Designing a nanobody against PqqA binding protein

The target is PqqA binding protein from Hyphomicrobiales: MSGEAPPLSPAVVPRLPRGVRFSRDEARGRFVLLAPERILEPDEIAVEILRRIDGEATLGEIVDQLARDFAAPREEVAADVEEFLRGLNEKGMIEL

The starting nanobody, numbered sequentially rather than by an antibody scheme, is the first template: QVQLVESGGGLVQAGGSLRLSCVVSGSTFSGYEIGWYRQAPGKQRELVAAIAGFGRTEYVDSVKGRFTISKDNAKKTVYLQMNSLKPEDTADYFCNLRDGFFGKDVVWGQGTQVTVSS

Co-folded model of the target and the binder:
């Protein structure tokens, strides 16, 4: 790789695998991503991406929703979402 | 390892312009929050401008309308365009990179000096 992976297909439908859950930690008032042997605390942007991963929306649809909702340039949103999904995929915490 | 290299500082007359560059190496560029901070002698380091996830920007009030932060993802570079410079802008300028998904502050650059003469 010359420092960047090829783009993910906009038709891919991300979903959380069995054993991985995105939930709210009511005691701390923040969200967590729960996995079999670890708990991750996503930051604000990661939370907003995770909110839109429902096993039905495509990558393209998720990026469209985020760009509209944040009034953000689509190319910036796409780059961030793809990097997030790749990072989770490398950890076994998202299916693409 | 992630590294930040600032450049573009120097001596400029009041009313002039400079463009600072912060080149990020050793990591993917997307997903980080990158900010420019400055520190004048005897003062605390203060945020000047930041570009966060989804390309969102923020500025300290004293530079709004004069400074513009931007980035070039292909070059993994963040810029600070500084227009209408004032002697009060004289400081060391540092870029900072923060993991925007699960991490915390990652690294600071070594800084670039900006001196604005009257």
């Amino acid at each position: 790789m010359s420092g960047e992976a090829p783009p993910l297909s906009p038709a891919v439908v991300p979903r959380l695998p069995r054993g991985v859950r995105f939930s709210r930690d009511e005691a701390r008032g923040r969200f967590v991503l729960l996995a079999p042997e670890r708990i991750l605390e996503p930051d604000e942007i990661a939370v907003e991406i995770l909110r839109r991963i429902d096993g039905e929306a495509t990558l393209g649809e998720i990026v469209d929703q985020l760009a509209r909702d944040f009034a953000a340039p689509r190319e910036e949103v796409a780059a961030d979402v793809e990097e997030f999904l790749r990072g989770l995929n490398e950890k076994g915490m998202i299916e693409l | 390892q992630v590294q930040l290299v600032e450049s573009g500082g120097g001596l400029v007359q009041a009313g002039g312009s400079l463009r600072l560059s912060c080149v990020v190496s050793g990591s993917t560029f997307s997903g980080y929050e990158i900010g420019w901070y400055r520190q004048a002698p005897g003062k605390q380091r203060e945020l000047v401008a930041a570009i966060a996830g989804f390309g969102r920007t923020e500025y300290v009030d004293s530079v709004k309308g004069r400074f513009t932060i931007s980035k070039d993802n292909a070059k993994k570079t963040v810029y600070l365009q500084m227009n209408s410079l004032k002697p009060e802008d004289t400081a060391d300028y540092f870029c900072n990179l923060r993991d925007g998904f699960f991490g915390k502050d990652v690294v600071w650059g070594q800084g670039t000096q900006v001196t604005v003469s009257s």

All structures and binding effects described here come from computation, not from experiment.

1. What does S30A do in the binder's CDR1, where Ser30 rests against Ala79 and Glu83 on a target helix? Predicted binding is essentially unchanged, and the template stays. Alanine keeps the contact with Glu83 and lets go of Ala79, which suggests that the serine hydroxyl contributes little.

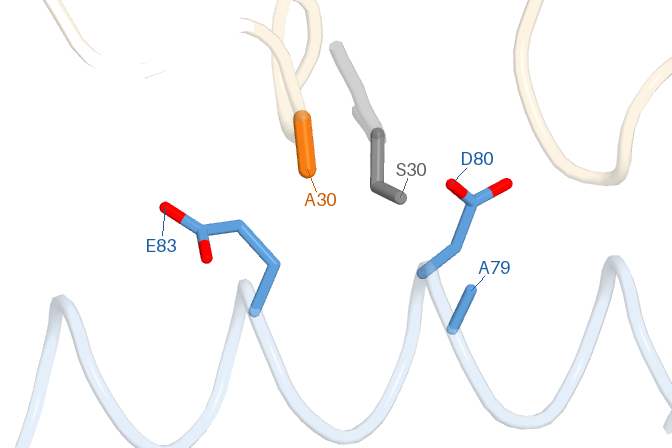
S30A beside target Ala79, Asp80 and Glu83, with the old side chain gray, the new one orange and target residues blue. These views use one predicted model apiece and draw its polar contacts as dashes; the description keeps to bonds found in a majority of the models.

2. The binder's Tyr32, also in CDR1, has no steady contact with the target, so does Y32H matter? It brings a predicted gain and becomes the template. His32 hydrogen-bonds to target Asp43 and packs against Ile45. The smaller ring probably fits where it can offer a hydrogen to the carboxylate while covering a nonpolar neighbor.

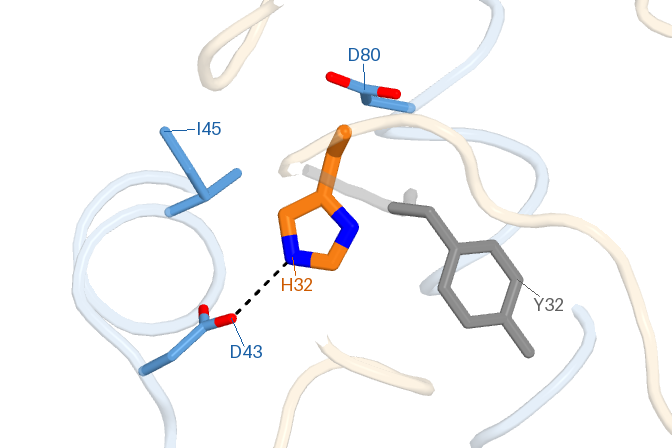
Y32H with target Asp43, Ile45 and Asp80.

3. How do S30D and F102M fare together? In the template, Ser30 touches target Glu83 and hydrogen-bonds to it through the backbone, while Phe102 in CDR3 lies against target Leu33, Leu40, Glu41, Pro42, Phe84 and Leu88. The predicted loss is large, and no reliable complex emerges. Aspartate may repel Glu83, and flexible methionine may fill the mostly hydrophobic patch less well than a ring, but either could be responsible.

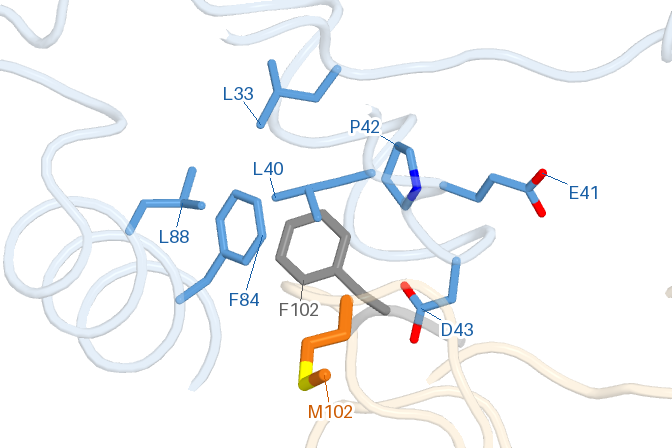
F102M among target Leu33, Leu40, Glu41, Pro42, Asp43, Phe84 and Leu88.

4. What follows from R98Y, at a CDR3 arginine that makes no lasting contact with the target? Predicted binding is reduced. Tyrosine makes no such contact either, and the binder's Phe54 loses touch with target Ile49. Arginine may support the loop or complement the acidic target from a distance, but the contacts do not settle this.

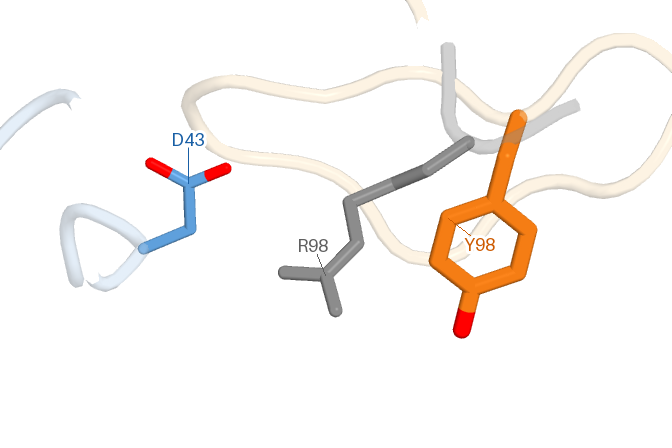
R98Y near target Asp43.

5. What about F29Q, G53I and F101Y at once? Phe29 in CDR1 grazes target Glu83, and Gly53 in CDR2 grazes Ile45 and Asp80. Phe101 in CDR3 packs against target Ala46, Glu83 and Phe84 and forms a backbone-to-backbone hydrogen bond with Asp43.

The combination is expected to hurt. Gln29 only brushes the target, Ile53 presses on Ile45 and Asp80, and Tyr101 keeps the backbone bond but loses Glu83. The binder's Lys71 gains a salt bridge to target Asp80. Placing a hydroxyl in a nonpolar site could be costly, though no single substitution can be blamed.

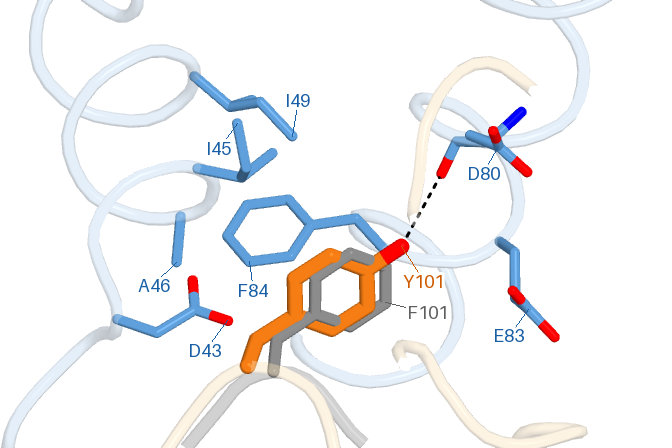
F101Y with target Asp43, Ile45, Ala46, Ile49, Asp80, Glu83 and Phe84.

6. What happens when S30H puts a ring on the binder where serine touches and hydrogen-bonds to target Glu83? Predicted binding is about the same, so Ser30 stays. Histidine still packs against Glu83, without the backbone bond. The position seems to accept both small and larger neutral residues.

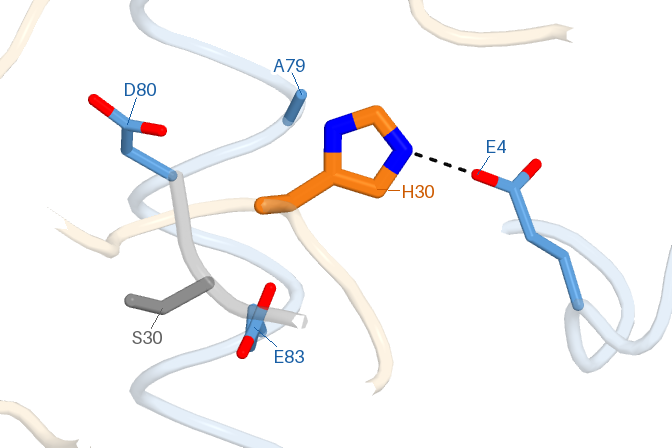
S30H with target Glu4, Ala79, Asp80 and Glu83.

7. How does G53N alone affect CDR2, where glycine only skims target Ile45 and Asp80? This design is predicted to bind more tightly and becomes the template. Asn53 packs against Asp80. Elsewhere, binder residues Ser30, Arg56 and Phe101 pick up target Ala79, Ile45 and Ile49, respectively, while Phe101 leaves Glu83 and Phe102 leaves Leu33. A modest side chain probably fills a gap and helps seat the loops.

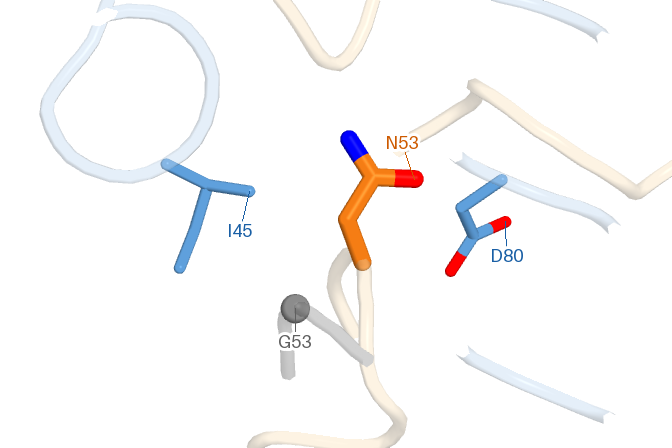
G53N with target Ile45 and Asp80.

8. The binder's Phe101 now sits against target Ala46, Ile49, Asp80 and Phe84, with its backbone bonded to Asp43, so what comes of F101W? The substitution is expected to reduce affinity. Tryptophan keeps all those contacts, reaches Ile45 and hydrogen-bonds to Glu83, so the contacts do not explain the loss. Perhaps the larger ring strains a site that phenylalanine already fills.

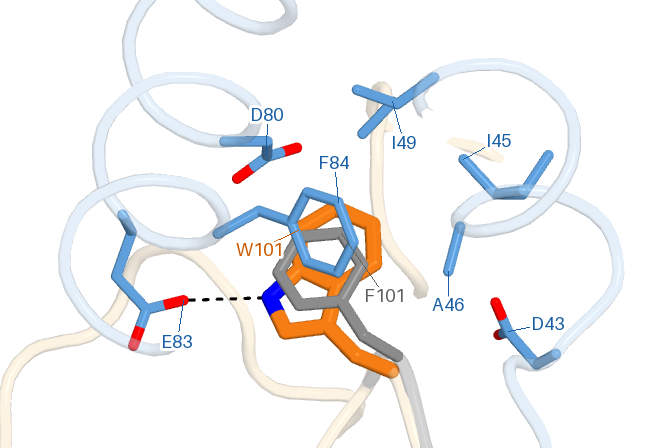
F101W with target Asp43, Ile45, Ala46, Ile49, Asp80, Glu83 and Phe84.

9. What if S30A is paired with F102W? Ser30 currently touches target Ala79, and Phe102 covers target Leu40, Glu41, Pro42, Phe84 and Leu88. Predicted binding is improved, and both substitutions enter the template.

Trp102 has the same partners, and Ala30 adds Glu83. The binder's Phe101 regains Glu83, although its contact with Ile49 fades, as do those of Phe54 with Ile49 and Arg56 with Ile45. Since S30A was neutral on an earlier template, fuller coverage by tryptophan is the likelier cause, but it is not tested alone.

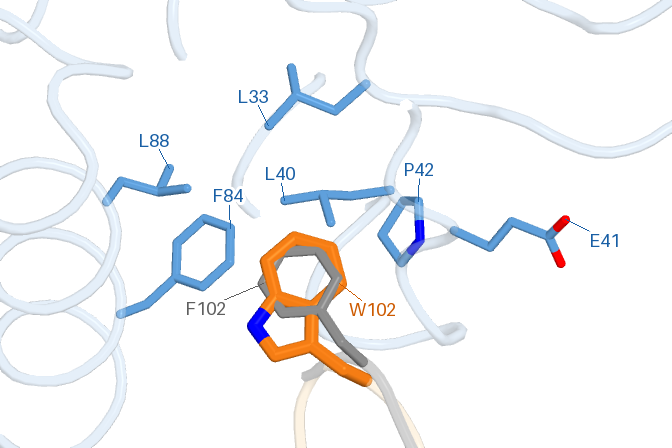
F102W with target Leu33, Leu40, Glu41, Pro42, Phe84 and Leu88.

10. How does R56F play out in CDR2, where arginine just brushes target Phe70? The result is a predicted loss. Yet Phe56 packs against Ile45 and Phe70, the binder's Phe54 recovers Ile49, and its Asn73 hydrogen-bonds to target Glu76. These gains leave the loss unexplained, though the ring may sit awkwardly in this version of the loop.

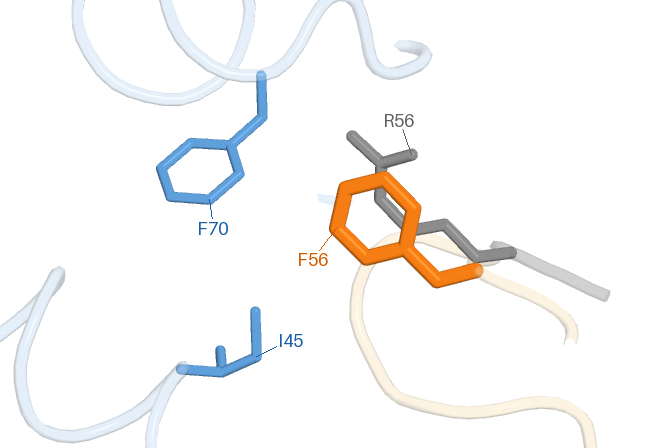
R56F with target Ile45 and Phe70.

11. What is the effect of G31D with F101G? The backbone of Gly31 in CDR1 hydrogen-bonds to target Asp80, while Phe101 bonds to Asp43 and packs against Ala46, Asp80, Glu83 and Phe84. Predicted binding is sharply reduced, with no dependable placement of the binder. One substitution brings a negative charge toward Asp80 and the other removes a central ring, and either might be enough.

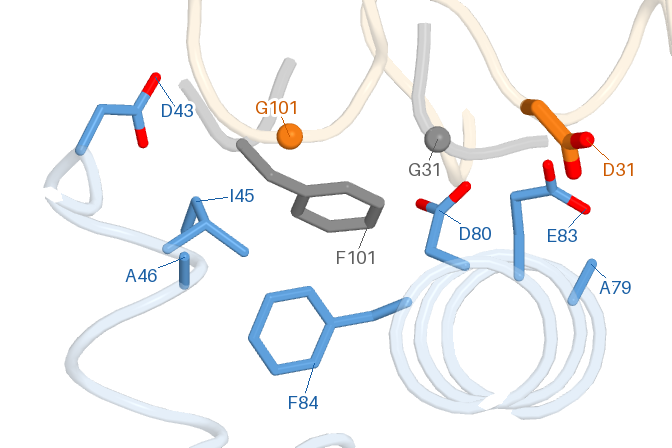
F101G and G31D laid onto the template's pose, with target Asp43, Ile45, Ala46, Ala79, Asp80, Glu83 and Phe84.

12. What does N53A change, given that the binder's Asn53 now leans on both Ile45 and Asp80 of the target? The design is predicted to bind more weakly. Alanine retains Ile45 but loses Asp80, while the binder's Thr28 gains packing against target Glu83. In this template, a methyl group apparently leaves useful space unfilled.

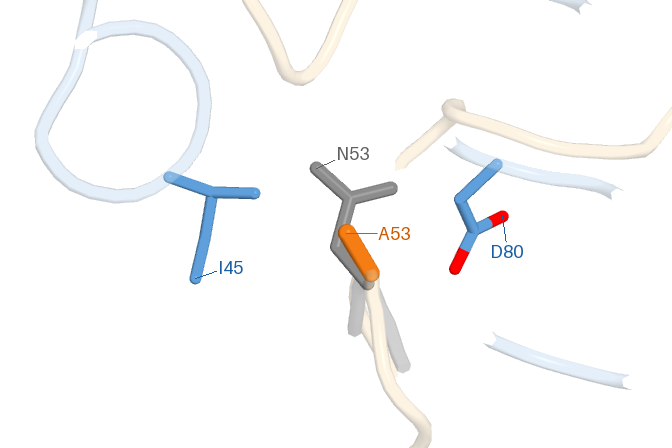
N53A with target Ile45 and Asp80.

13. Where do F54L and G100A lead? Phe54 in CDR2 nestles among target Ile45, Leu66, Phe70, Val77 and Asp80, and its backbone hydrogen-bonds to Asp80. Gly100 in CDR3 lightly touches target Asp43. A large predicted loss follows, and the modelled pose is uncertain. Leucine is hydrophobic but may lack the size and flat face this pocket needs, although the design cannot separate the two substitutions.

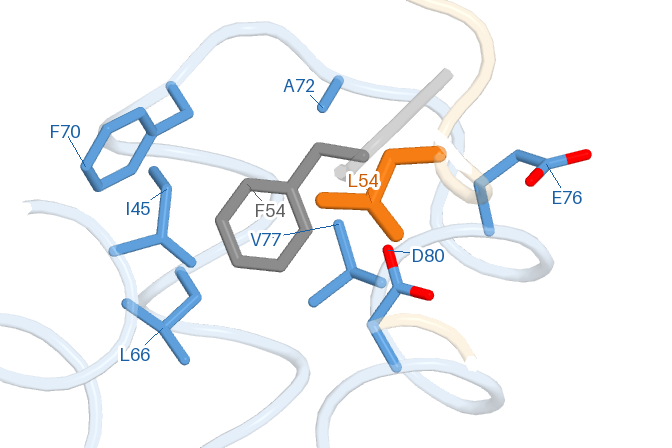
F54L laid onto the template's pose, with target Ile45, Leu66, Phe70, Ala72, Glu76, Val77 and Asp80.

14. Gly103 in the binder's CDR3 only skims target Asp43, so what does G103T do? It is expected to hurt badly. Threonine finds no steady partner. The binder's Ala30 and Phe101 lose target Glu83, while Phe54 and Phe101 gain Ile49 and Phe54 also reaches Val81. Glycine may allow a turn that branched threonine resists, disturbing the aromatic residues just before it.

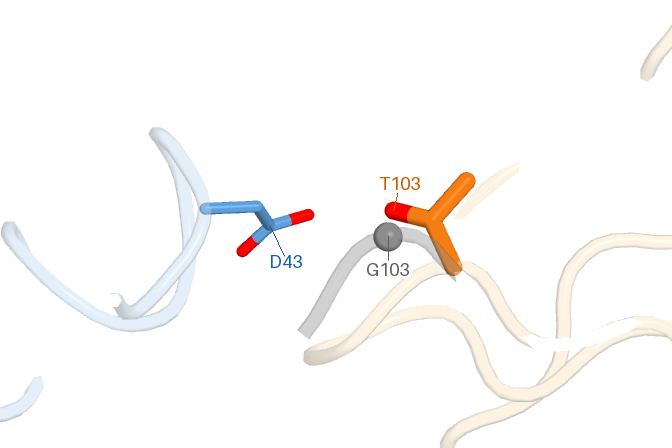
G103T near target Asp43.

15. How does F54Q fare alone, at the binder ring held among target Ile45, Leu66, Phe70, Val77 and Asp80? Predicted binding falls steeply, and no trustworthy complex forms in the model. This time the loss belongs to position 54. A polar amide is probably a poor replacement for an aromatic ring in so nonpolar a pocket.

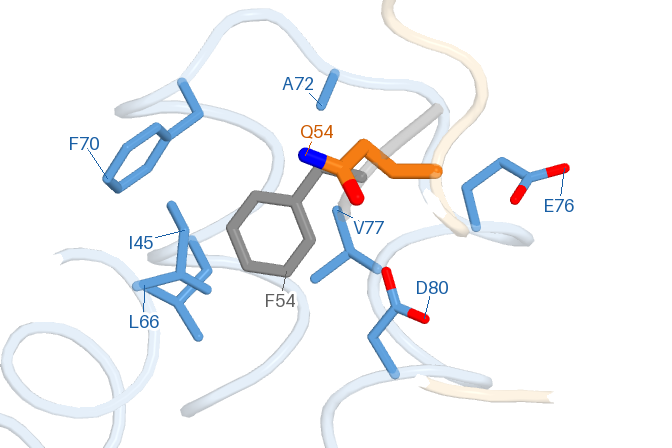
F54Q laid onto the template's pose, with target Ile45, Leu66, Phe70, Ala72, Glu76, Val77 and Asp80.

16. What happens when N53A, R56F and G100A come together? The binder's Asn53 packs against target Ile45 and Asp80, Arg56 brushes Phe70, and Gly100 brushes Asp43. The combination is expected to enhance affinity and becomes the template, even though N53A and R56F each gave a predicted loss alone.

Ala53 keeps Ile45, Phe56 now lies against Phe70 and Ala72 instead of Ile45, and Ala100 grazes Asp43 and Ile45. The smaller residue at 53 may let the new ring settle differently, or Ala100 may steady CDR3. The credit goes to the set.

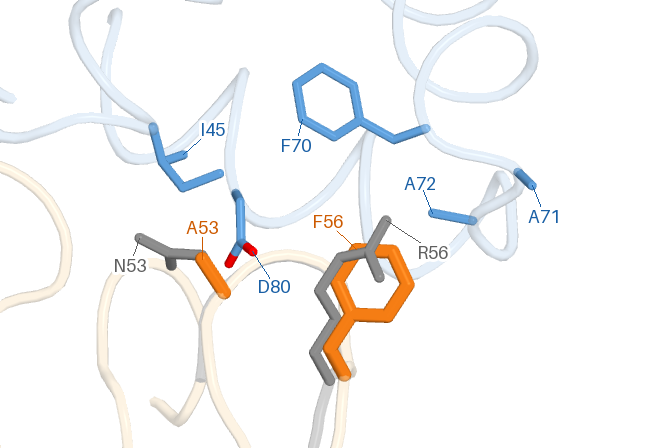
N53A and R56F with target Ile45, Phe70, Ala71, Ala72 and Asp80.

17. Do F29L and I34K matter, when neither Phe29 nor Ile34 in CDR1 holds a steady contact with the target? Predicted binding is improved, and both are carried forward. The new residues make no steady contacts either, so any explanation is indirect. They may adjust the loop's shape, or lysine's charge may suit the acidic target.

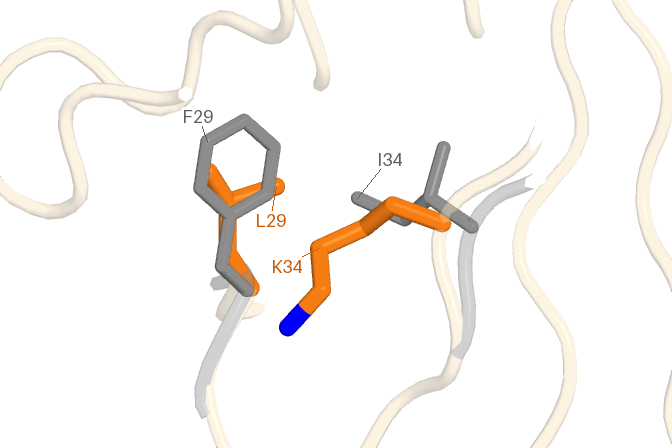
F29L and I34K, with no target residue close enough to be drawn.

18. What do T28R and G31Y bring to CDR1, where Thr28 hydrogen-bonds to target Glu83 and the Gly31 backbone to Asp80? The predicted loss is large, and the binder shifts position. Both bonds disappear, as Arg28 reaches target Glu90 and Tyr31 merely grazes Glu83. The binder's Ala30, Phe56 and Phe101 lose Ala79, Phe70 and Asp80, respectively. The added bulk probably pushes the loop off the helix, though the substitutions' shares are unknown.

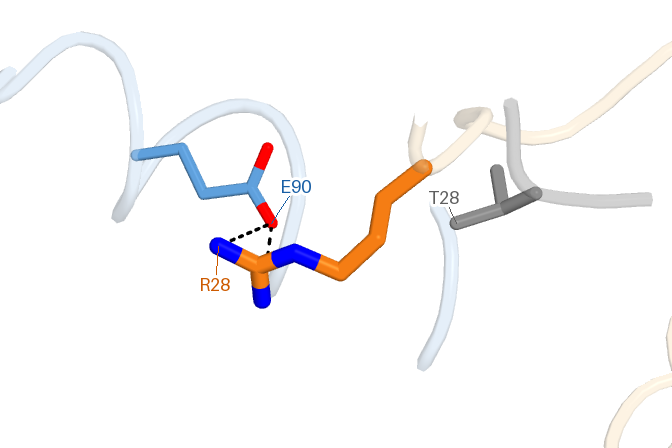
T28R with target Glu90, the template laid onto the new pose.

19. What about G55V in CDR2, where glycine makes only glancing contact with target Glu76? It is expected to reduce affinity greatly. Valine packs against target Pro73 and Glu76, but the binder's Phe56 loses Ala72. A branched side chain likely distorts the turn between Phe54 and Phe56, costing more than its new contacts return.

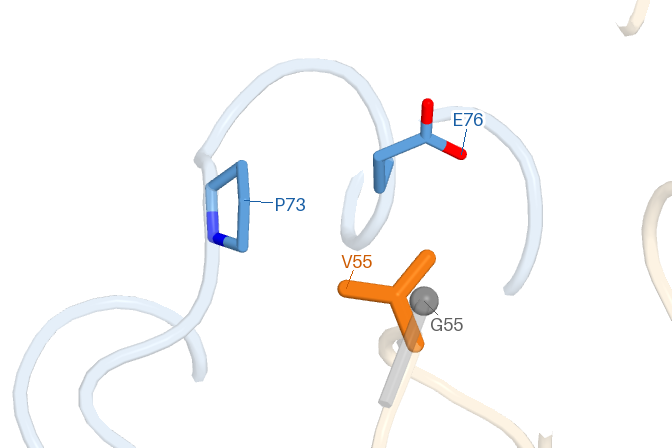
G55V with target Pro73 and Glu76.

The best overall is design 17, which carries F29L, S30A, Y32H, I34K, G53A, R56F, G100A and F102W. It has a confidently modelled interface and is predicted to bind much more tightly than the starting nanobody.

Its sequence is: QVQLVESGGGLVQAGGSLRLSCVVSGSTLAGHEKGWYRQAPGKQRELVAAIAAFGFTEYVDSVKGRFTISKDNAKKTVYLQMNSLKPEDTADYFCNLRDAFWGKDVVWGQGTQVTVSS

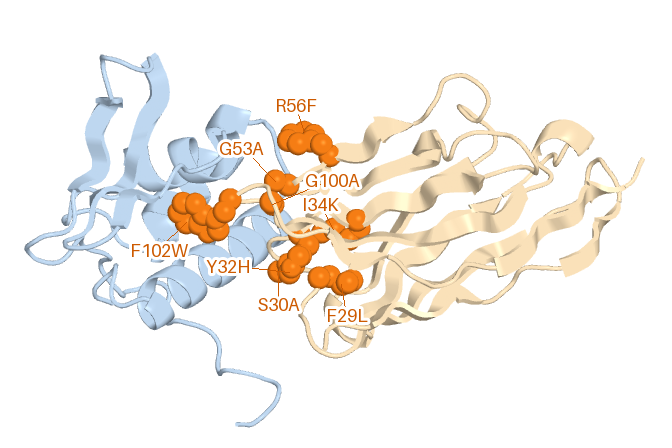
The final complex, with the target pale blue, the binder pale orange and side chains that differ from the start as orange spheres.

What does this target want from a binder? The predictions favor aromatic side chains on its hydrophobic patches. Binder position 54 prefers phenylalanine, set among target Ile45, Leu66, Phe70 and Val77. Position 101 also prefers phenylalanine, against Ala46 and Phe84, while tryptophan suits position 102, across Leu40, Pro42, Phe84 and Leu88. Phenylalanine at 56, beside Phe70 and Ala72, is favored only in company with alanines at 53 and 100.

Around these rings, the modelled binder meets acidic residues with polar groups. Its Thr28 bonds to target Glu83, the backbones of Gly31 and Phe54 to Asp80, and the Phe101 backbone to Asp43, while framework Lys71 pairs with Glu76. Histidine is favored at 32, although its early bond to Asp43 is not a steady feature of the final model. Away from direct contact, the predictions favor Arg98 and the pairing of Leu29 with Lys34.

They argue against replacing the aromatic rings with non-aromatic residues, enlarging Phe101, or putting branched side chains in place of Gly55 and Gly103. Less certainly, since these changes came in pairs, they discourage acidic residues at 30 and 31 and bulk at 28 and 31. They favor a close fit with undisturbed loops over simply adding contacts.